Interviewer: The target is the DNA polymerase beta domain protein region from Thermaerobacter, with this sequence: MQVRVWKIDRGAVLEQVKRWADDLLRRVAEVEAVVLFGSMARGDATAHSDVDLLIVLRQSDLPFHERGRSIPHPPVPVPVELFPYTVAEVETMLREGWGMAVPAARDGLVLAERDGAWKALISG

The starting minibinder is: MASRAWRRVKRRLKRIIRRLRRLAEERGNEDLIEFADEVLAKIEKAPEHRRDSVIYRVDRFLFQSYYYGVISREEARRYLRILERIRRIRR

The predicted pose of the binder on its target:
Amino acid sequence: MQVRVWKIDRGAVLEQVKRWADDLLRRVAEVEAVVLFGSMARGDATAHSDVDLLIVLRQSDLPFHERGRSIPHPPVPVPVELFPYTVAEVETMLREGWGMAVPAARDGLVLAERDGAWKALISG
Amino acid sequence: MASRAWRRVKRRLKRIIRRLRRLAEERGNEDLIEFADEVLAKIEKAPEHRRDSVIYRVDRFLFQSYYYGVISREEARRYLRILERIRRIRR
Repeated sequence: MQVRVWKIDRGAVLEQVKRWADDLLRRVAEVEAVVLFGSMARGDATAHSDVDLLIVLRQSDLPFHERGRSIPHPPVPVPVELFPYTVAEVETMLREGWGMAVPAARDGLVLAERDGAWKALISG
Repeated sequence: MASRAWRRVKRRLKRIIRRLRRLAEERGNEDLIEFADEVLAKIEKAPEHRRDSVIYRVDRFLFQSYYYGVISREEARRYLRILERIRRIRR
């Protein structure tokens, strides 16, 4: 049964996504970082807000639009969007001041990262 | 419920993607063509409360179009300004 106007428990959602992100890093060697961005990261989420996740990959042999198909979504009661980009693509976004890597670096919440990989990317 | 403003935004975004799809076709970039078709489908079926998700998907497509050299940096920046104006439009 769908509850009327649901107040999303942001904390519970974030806790579940964090655990999922930690599991993803453990299971998928190519994943360097998982960064939450968008309204959920900024704390201005509404009942209809998505969980938007930047998935930083060391590399990928897949076309960019196919990369997310093999990544299971976190088990949360809100829509999830995965944005899998390689390190090289993220570096280009940051250098050009473009793409979602910029707001992820500015307002993002790092849910999981390998050996400071995200910190190194946004510092360099 | 989709507003008239939202339907107009969807039409404008689809027009942009179709133009870039044609450029990808001219260059034989099969991956961008497939991505464009996925983005078009996402735009078509998206309800108004999913507009941020659509905008992020279009932004990703613009970046890939630039990254693979289908559009210049200057062209990409013009499209990004359009996305920013759309982001500011109230429902």

Designer: All structures and effects on binding here are computed predictions, not laboratory measurements.

Interviewer: What does D59->S/F63->W do to the binder?

Designer: It is predicted to weaken binding, so the starting design remains the reference. In helix 3, binder F63 rests against target E89, T92, M93 and W98. Tryptophan keeps these and adds target Y85, while position 59 only grazes the target either way. The larger ring may fit less well, but the two mutations cannot be separated.

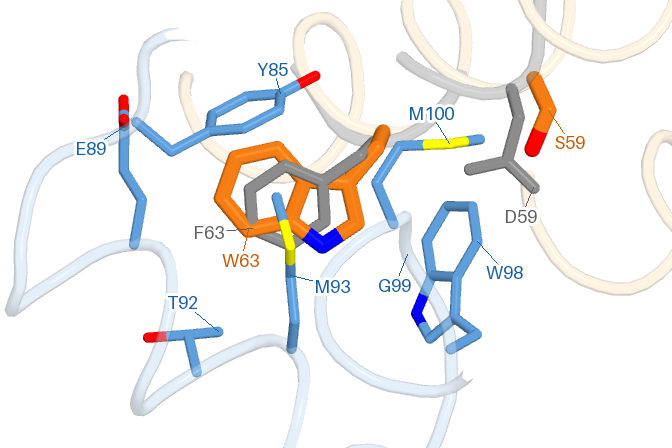
F63->W/D59->S, with old side chains gray, new ones orange and target residues, including Y85, M93 and W98, blue. The close-ups each come from a single predicted structure, whose polar contacts are dashed; the description keeps to bonds found in a majority of the models.

Interviewer: And H49->G?

Designer: Predicted binding is essentially unchanged, and the reference stays. Binder H49, in a loop, lies against target H48. Glycine gives up that contact, which suggests it contributes little.

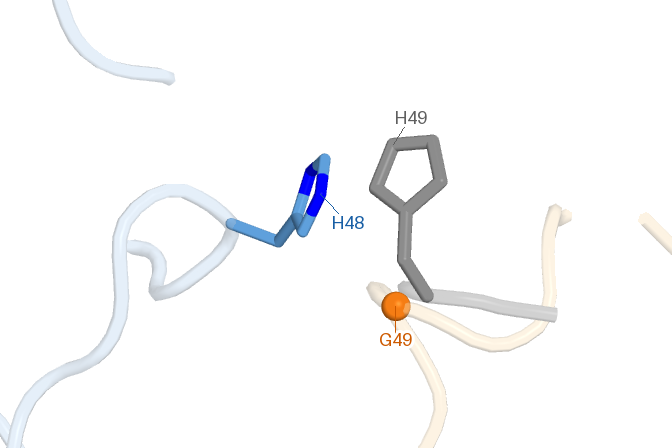
H49->G beside target H48.

Interviewer: What about E38->L/S53->M/D59->K?

Designer: Predicted affinity increases greatly, and this variant becomes the reference. In helix 2, binder L38 stays against target H65 but loses glutamate's salt bridge to target R69. In helix 3, M53 trades serine's hydrogen bond to target E81 for packing against E81 and F83, while K59 just brushes target W98. Elsewhere, binder Y56 gains contact with target M100, and binder R73 and R77 add contacts with target E96, although binder H49 leaves target H48. More nonpolar packing may help, but no single mutation can take the credit.

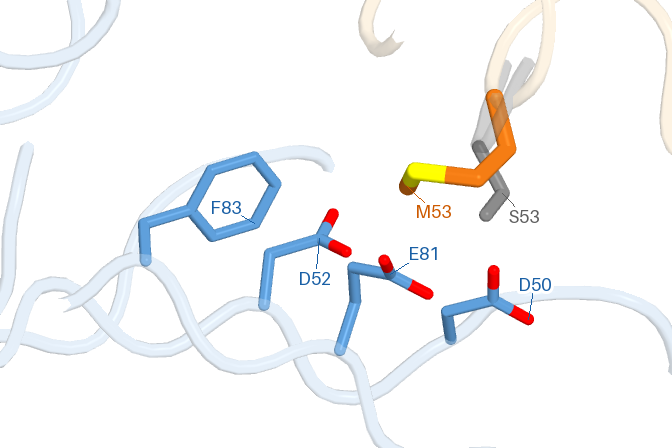
S53->M with target D50, D52, E81 and F83.

Interviewer: How does R57->K/R77->N compare?

Designer: Predicted binding is reduced, so neither is kept. Lysine preserves the salt bridge from binder position 57 to target E81. In helix 4, however, asparagine loses both the salt bridge and the backbone hydrogen bond that R77 makes with target E96. That loss is a plausible cause, though the lysine may also contribute.

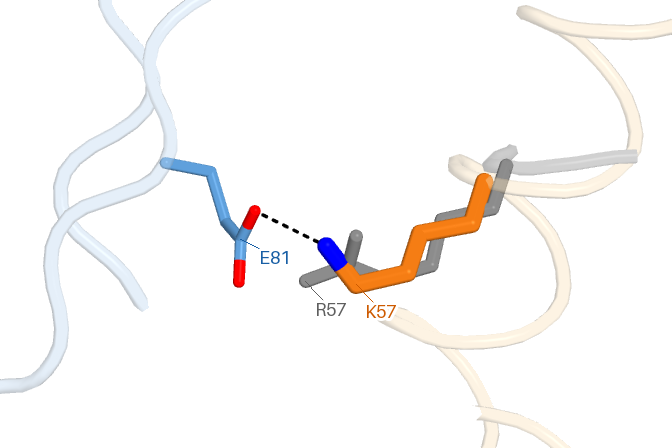
R57->K beside target E81.

Interviewer: What happens with F63->I alone?

Designer: Predicted affinity decreases sharply. The phenylalanine sits among target E89, T92, M93 and W98, whereas the isoleucine variant cannot be placed reliably on the target. A shorter, branched side chain probably cannot replace the flat ring there.

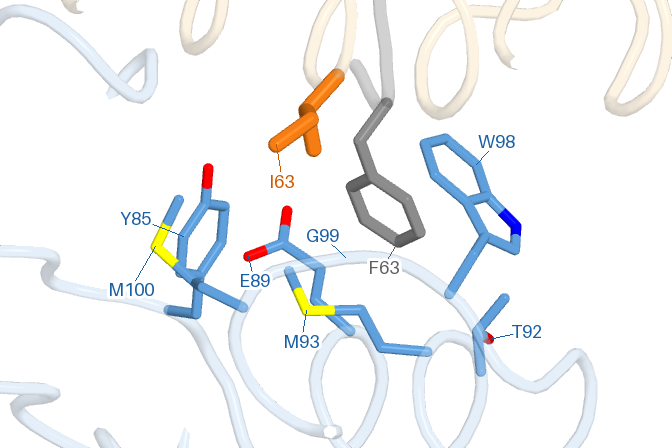
F63->I with target residues including E89, T92, M93 and W98.

Interviewer: And Y56->N?

Designer: This mutation is predicted to strengthen binding, and it joins the reference. Binder Y56, in helix 3, leans on target M100, while asparagine has no consistent partner. Binder M53 also stops packing against target E81. These contacts don't explain the gain.

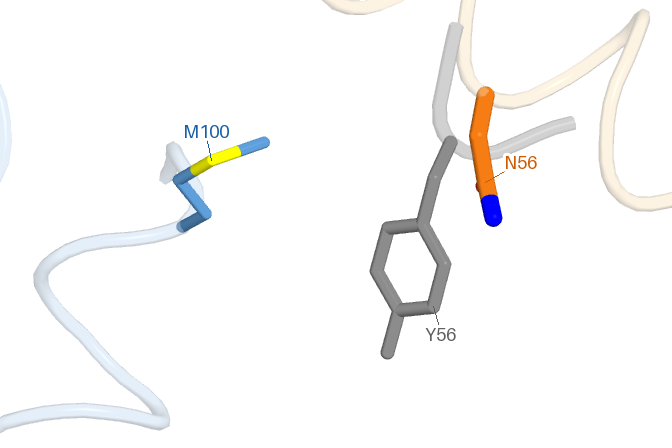
Y56->N beside target M100.

Interviewer: What does E34->D/Q64->M do?

Designer: It is expected to reduce affinity, so the reference stands. Binder E34, in helix 2, packs against and hydrogen-bonds to target H65, which the shorter aspartate hardly reaches. In helix 3, M64 keeps contact with target F64 and adds Y85, but cannot make glutamine's hydrogen bond to target E89. Binder L32 and Y68 gain packing on target F64 as binder R60 loses it, and binder F63 leaves target E89. The lost hydrogen bonds may outweigh the new packing.

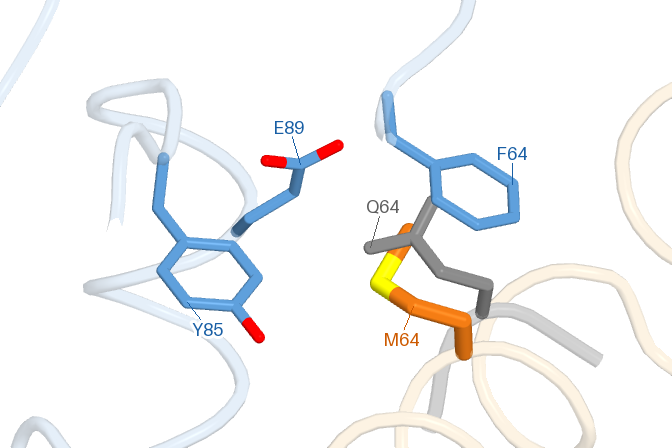
Q64->M with target F64, Y85 and E89.

Interviewer: How about E34->D/K59->E/L62->F?

Designer: Predicted binding is greatly reduced. Binder D34 touches target H65 without the former hydrogen bond. Yet E59, unlike lysine, hydrogen-bonds to target W98 and packs against M100. Binder F62 keeps leucine's contact with W98, and binder F63 adds target Y85. The contacts don't account for so large a drop, though extra negative charge may be unwelcome near this acidic part of the target.

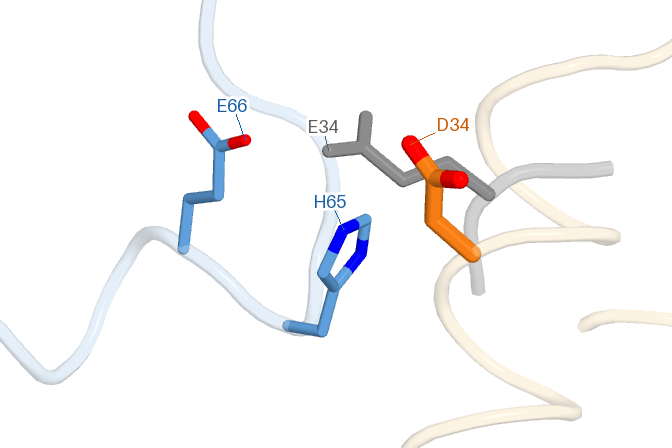
E34->D with target H65 and E66.

Interviewer: And F63->R/Q64->N?

Designer: The pair is predicted to weaken binding severely, and no dependable bound arrangement emerges. In the reference, binder F63 covers the patch around target M93 and W98, while binder Q64 touches target F64 and hydrogen-bonds to E89. Arginine would bring a charge against nonpolar side chains, and asparagine may be too short for that bond.

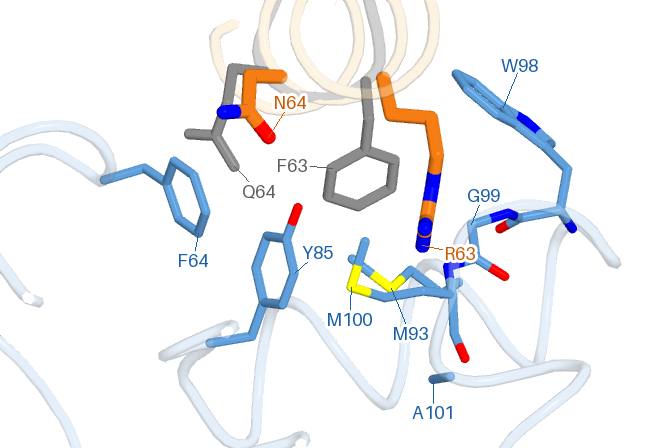
F63->R/Q64->N overlaid on the reference pose, with target residues including F64, Y85, M93 and W98.

Interviewer: What about F35->H/F63->M?

Designer: Predicted affinity decreases steeply, and the binder's placement becomes uncertain. Binder F35, in helix 2, normally lies against target F64 and H65. This variant makes that ring more polar and removes the ring at binder position 63, so it probably disturbs two packing sites at once.

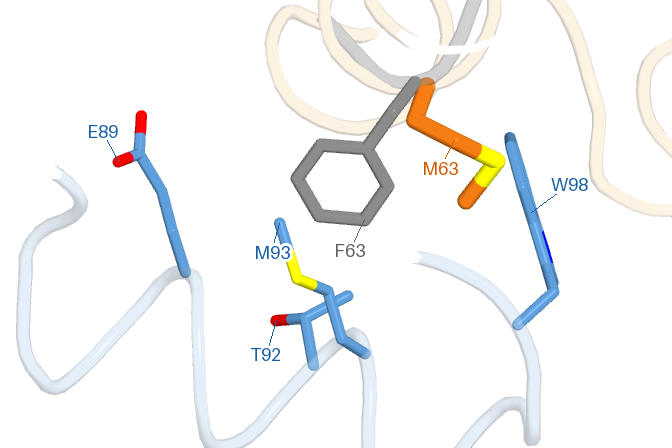
F63->M overlaid on the reference pose, with target E89, T92, M93 and W98.

Interviewer: And F63->M by itself?

Designer: Even alone, it is expected to reduce affinity greatly. Methionine still reaches target T92, M93 and W98, but not E89. Binder Y67 also loses target T92, while binder R60 gains a hydrogen bond to the backbone of target L82. Being hydrophobic seems insufficient here, and phenylalanine's rigid shape probably matters.

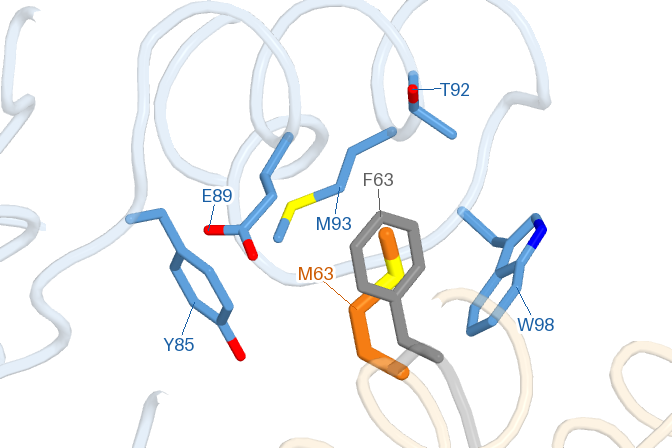
F63->M with target Y85, E89, T92, M93 and W98.

Interviewer: How does R60->S/L62->K/F63->T fare?

Designer: Predicted binding is sharply reduced, with no trustworthy complex to inspect. In the reference, binder R60 lies against target F64, F83 and M100 and forms a salt bridge with E81, while binder L62 and F63 both meet target W98. Small polar residues and a lysine probably strip helix 3 of much of its packing surface.

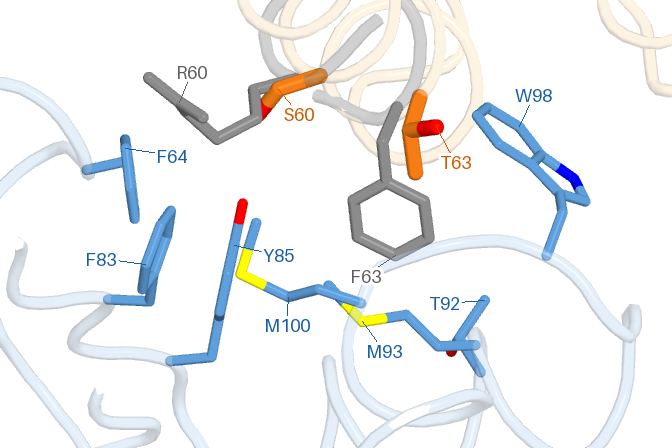
R60->S/F63->T overlaid on the reference pose, with target residues including F64, F83, M93 and W98.

Interviewer: What about D31->Y/F35->T/L62->Y?

Designer: Together they are predicted to weaken binding greatly. In the reference, binder D31 touches target P63, binder F35 meets target F64 and H65, and binder L62 meets target W98. The variant has no reliable placement, so its contacts are unknown. Losing the F35 ring may be responsible, but so may either bulky tyrosine.

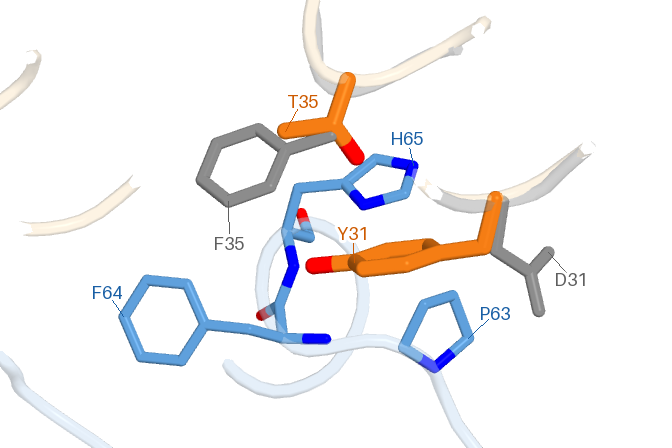
D31->Y/F35->T overlaid on the reference pose, with target P63, F64 and H65.

Interviewer: And F35->W/Y67->H/L80->V?

Designer: There is a large decrease in predicted affinity. Binder W35 retains target F64 and H65, and V80, in helix 4, retains target W98. In helix 3, binder Y67 spans target A88, E89 and T92, whereas histidine reaches only E89. That smaller footprint could explain the loss, as could tryptophan's extra bulk.

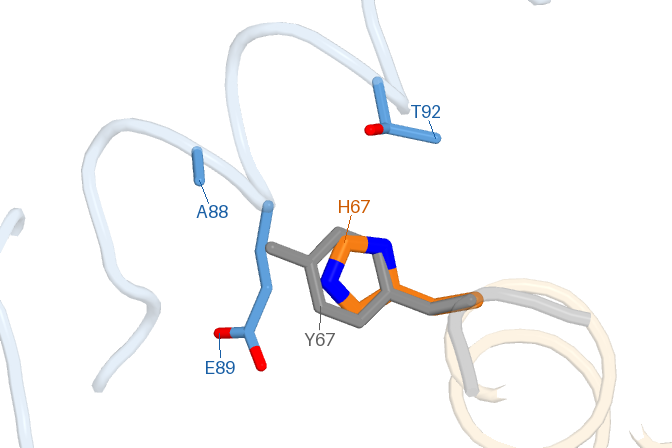
Y67->H with target A88, E89 and T92.

Interviewer: What does F35->E/R73->P do?

Designer: It is expected to reduce affinity drastically, and no convincing docked structure results. Glutamate puts a charge where binder F35 meets target F64 and H65. Proline removes the side chain that packs and forms a salt bridge with target E96, and it may also distort helix 4.

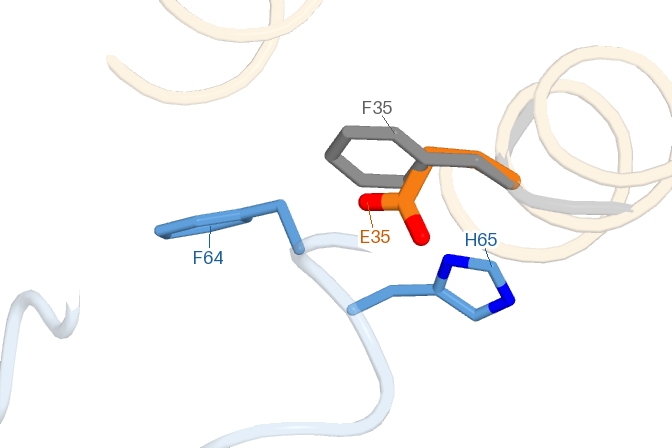
F35->E overlaid on the reference pose, with target F64 and H65.

Interviewer: How about R60->N/L80->V?

Designer: Predicted binding is improved, and both mutations enter the reference. Binder N60 keeps target F64 and gives up arginine's contacts with E81, F83 and M100, instead packing against and hydrogen-bonding to target Y85. Binder V80 touches target W98, as leucine does. Elsewhere, binder R50 gains a salt bridge to target E81, and binder H49 returns to target H48. On the other hand, binder Q64 loses its hydrogen bond to target E89, and binder D31 nears the similarly charged target E66. A compact polar residue may suit the space beside Y85, but neither mutation is tested alone.

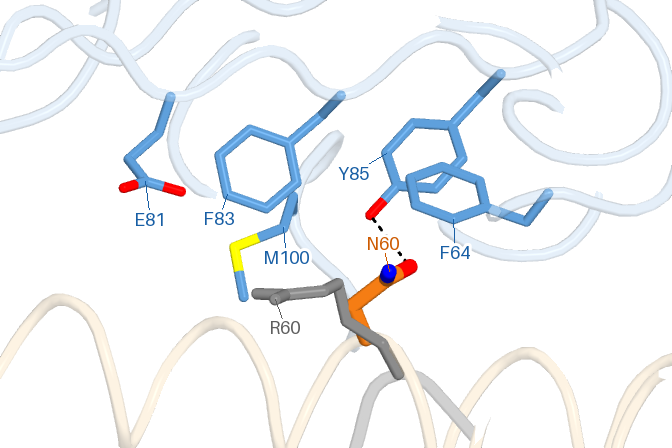
R60->N with target F64, E81, F83, Y85 and M100.

Interviewer: Which design is best overall?

Designer: That variant, which carries E38->L/S53->M/Y56->N/D59->K/R60->N/L80->V and has far better predicted binding than the start. Its sequence is: MASRAWRRVKRRLKRIIRRLRRLAEERGNEDLIEFADLVLAKIEKAPEHRRDMVINRVKNFLFQSYYYGVISREEARRYVRILERIRRIRR

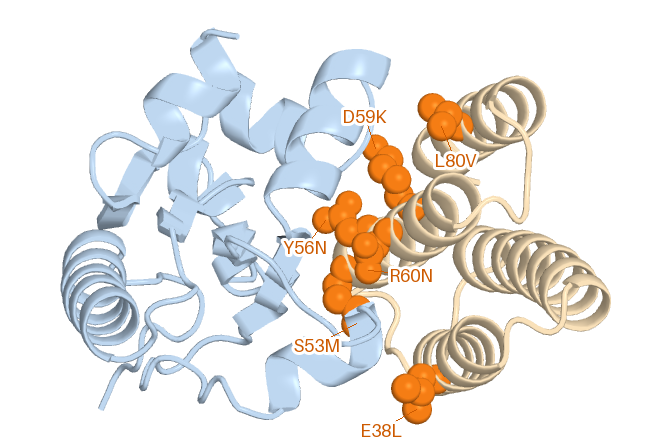
The final complex, with the target pale blue, the binder pale orange and side chains that differ from the start as orange spheres.

Interviewer: So what does this target want from a binder?

Designer: The predictions favor phenylalanine at binder position 63, against target E89, T92, M93 and W98. Every variant replacing it fares worse, including those with isoleucine or methionine alone. Around it, the best design surrounds target W98 with binder L62, Y66, A76 and V80, and lays binder Y67 across target E89 and T92. At target F64 and H65, the predictions favor binder F35, with E34 long enough to hydrogen-bond to the histidine, although those positions change only alongside others.

The favored design also meets the target's acidic residues with arginines: binder R50 pairs with D50 and E81, R57 with E81, and R73 with E96. Nonpolar L38 and M53 with K59 are favored as a group in the binder, N60 and V80 as a pair, and asparagine over tyrosine at position 56 on its own. The predictions argue against replacing the binder's two interface phenylalanines and, more tentatively, against shortening E34, shrinking Y67 or removing the arginines near target E96. Added contacts alone are a poor guide to higher predicted affinity.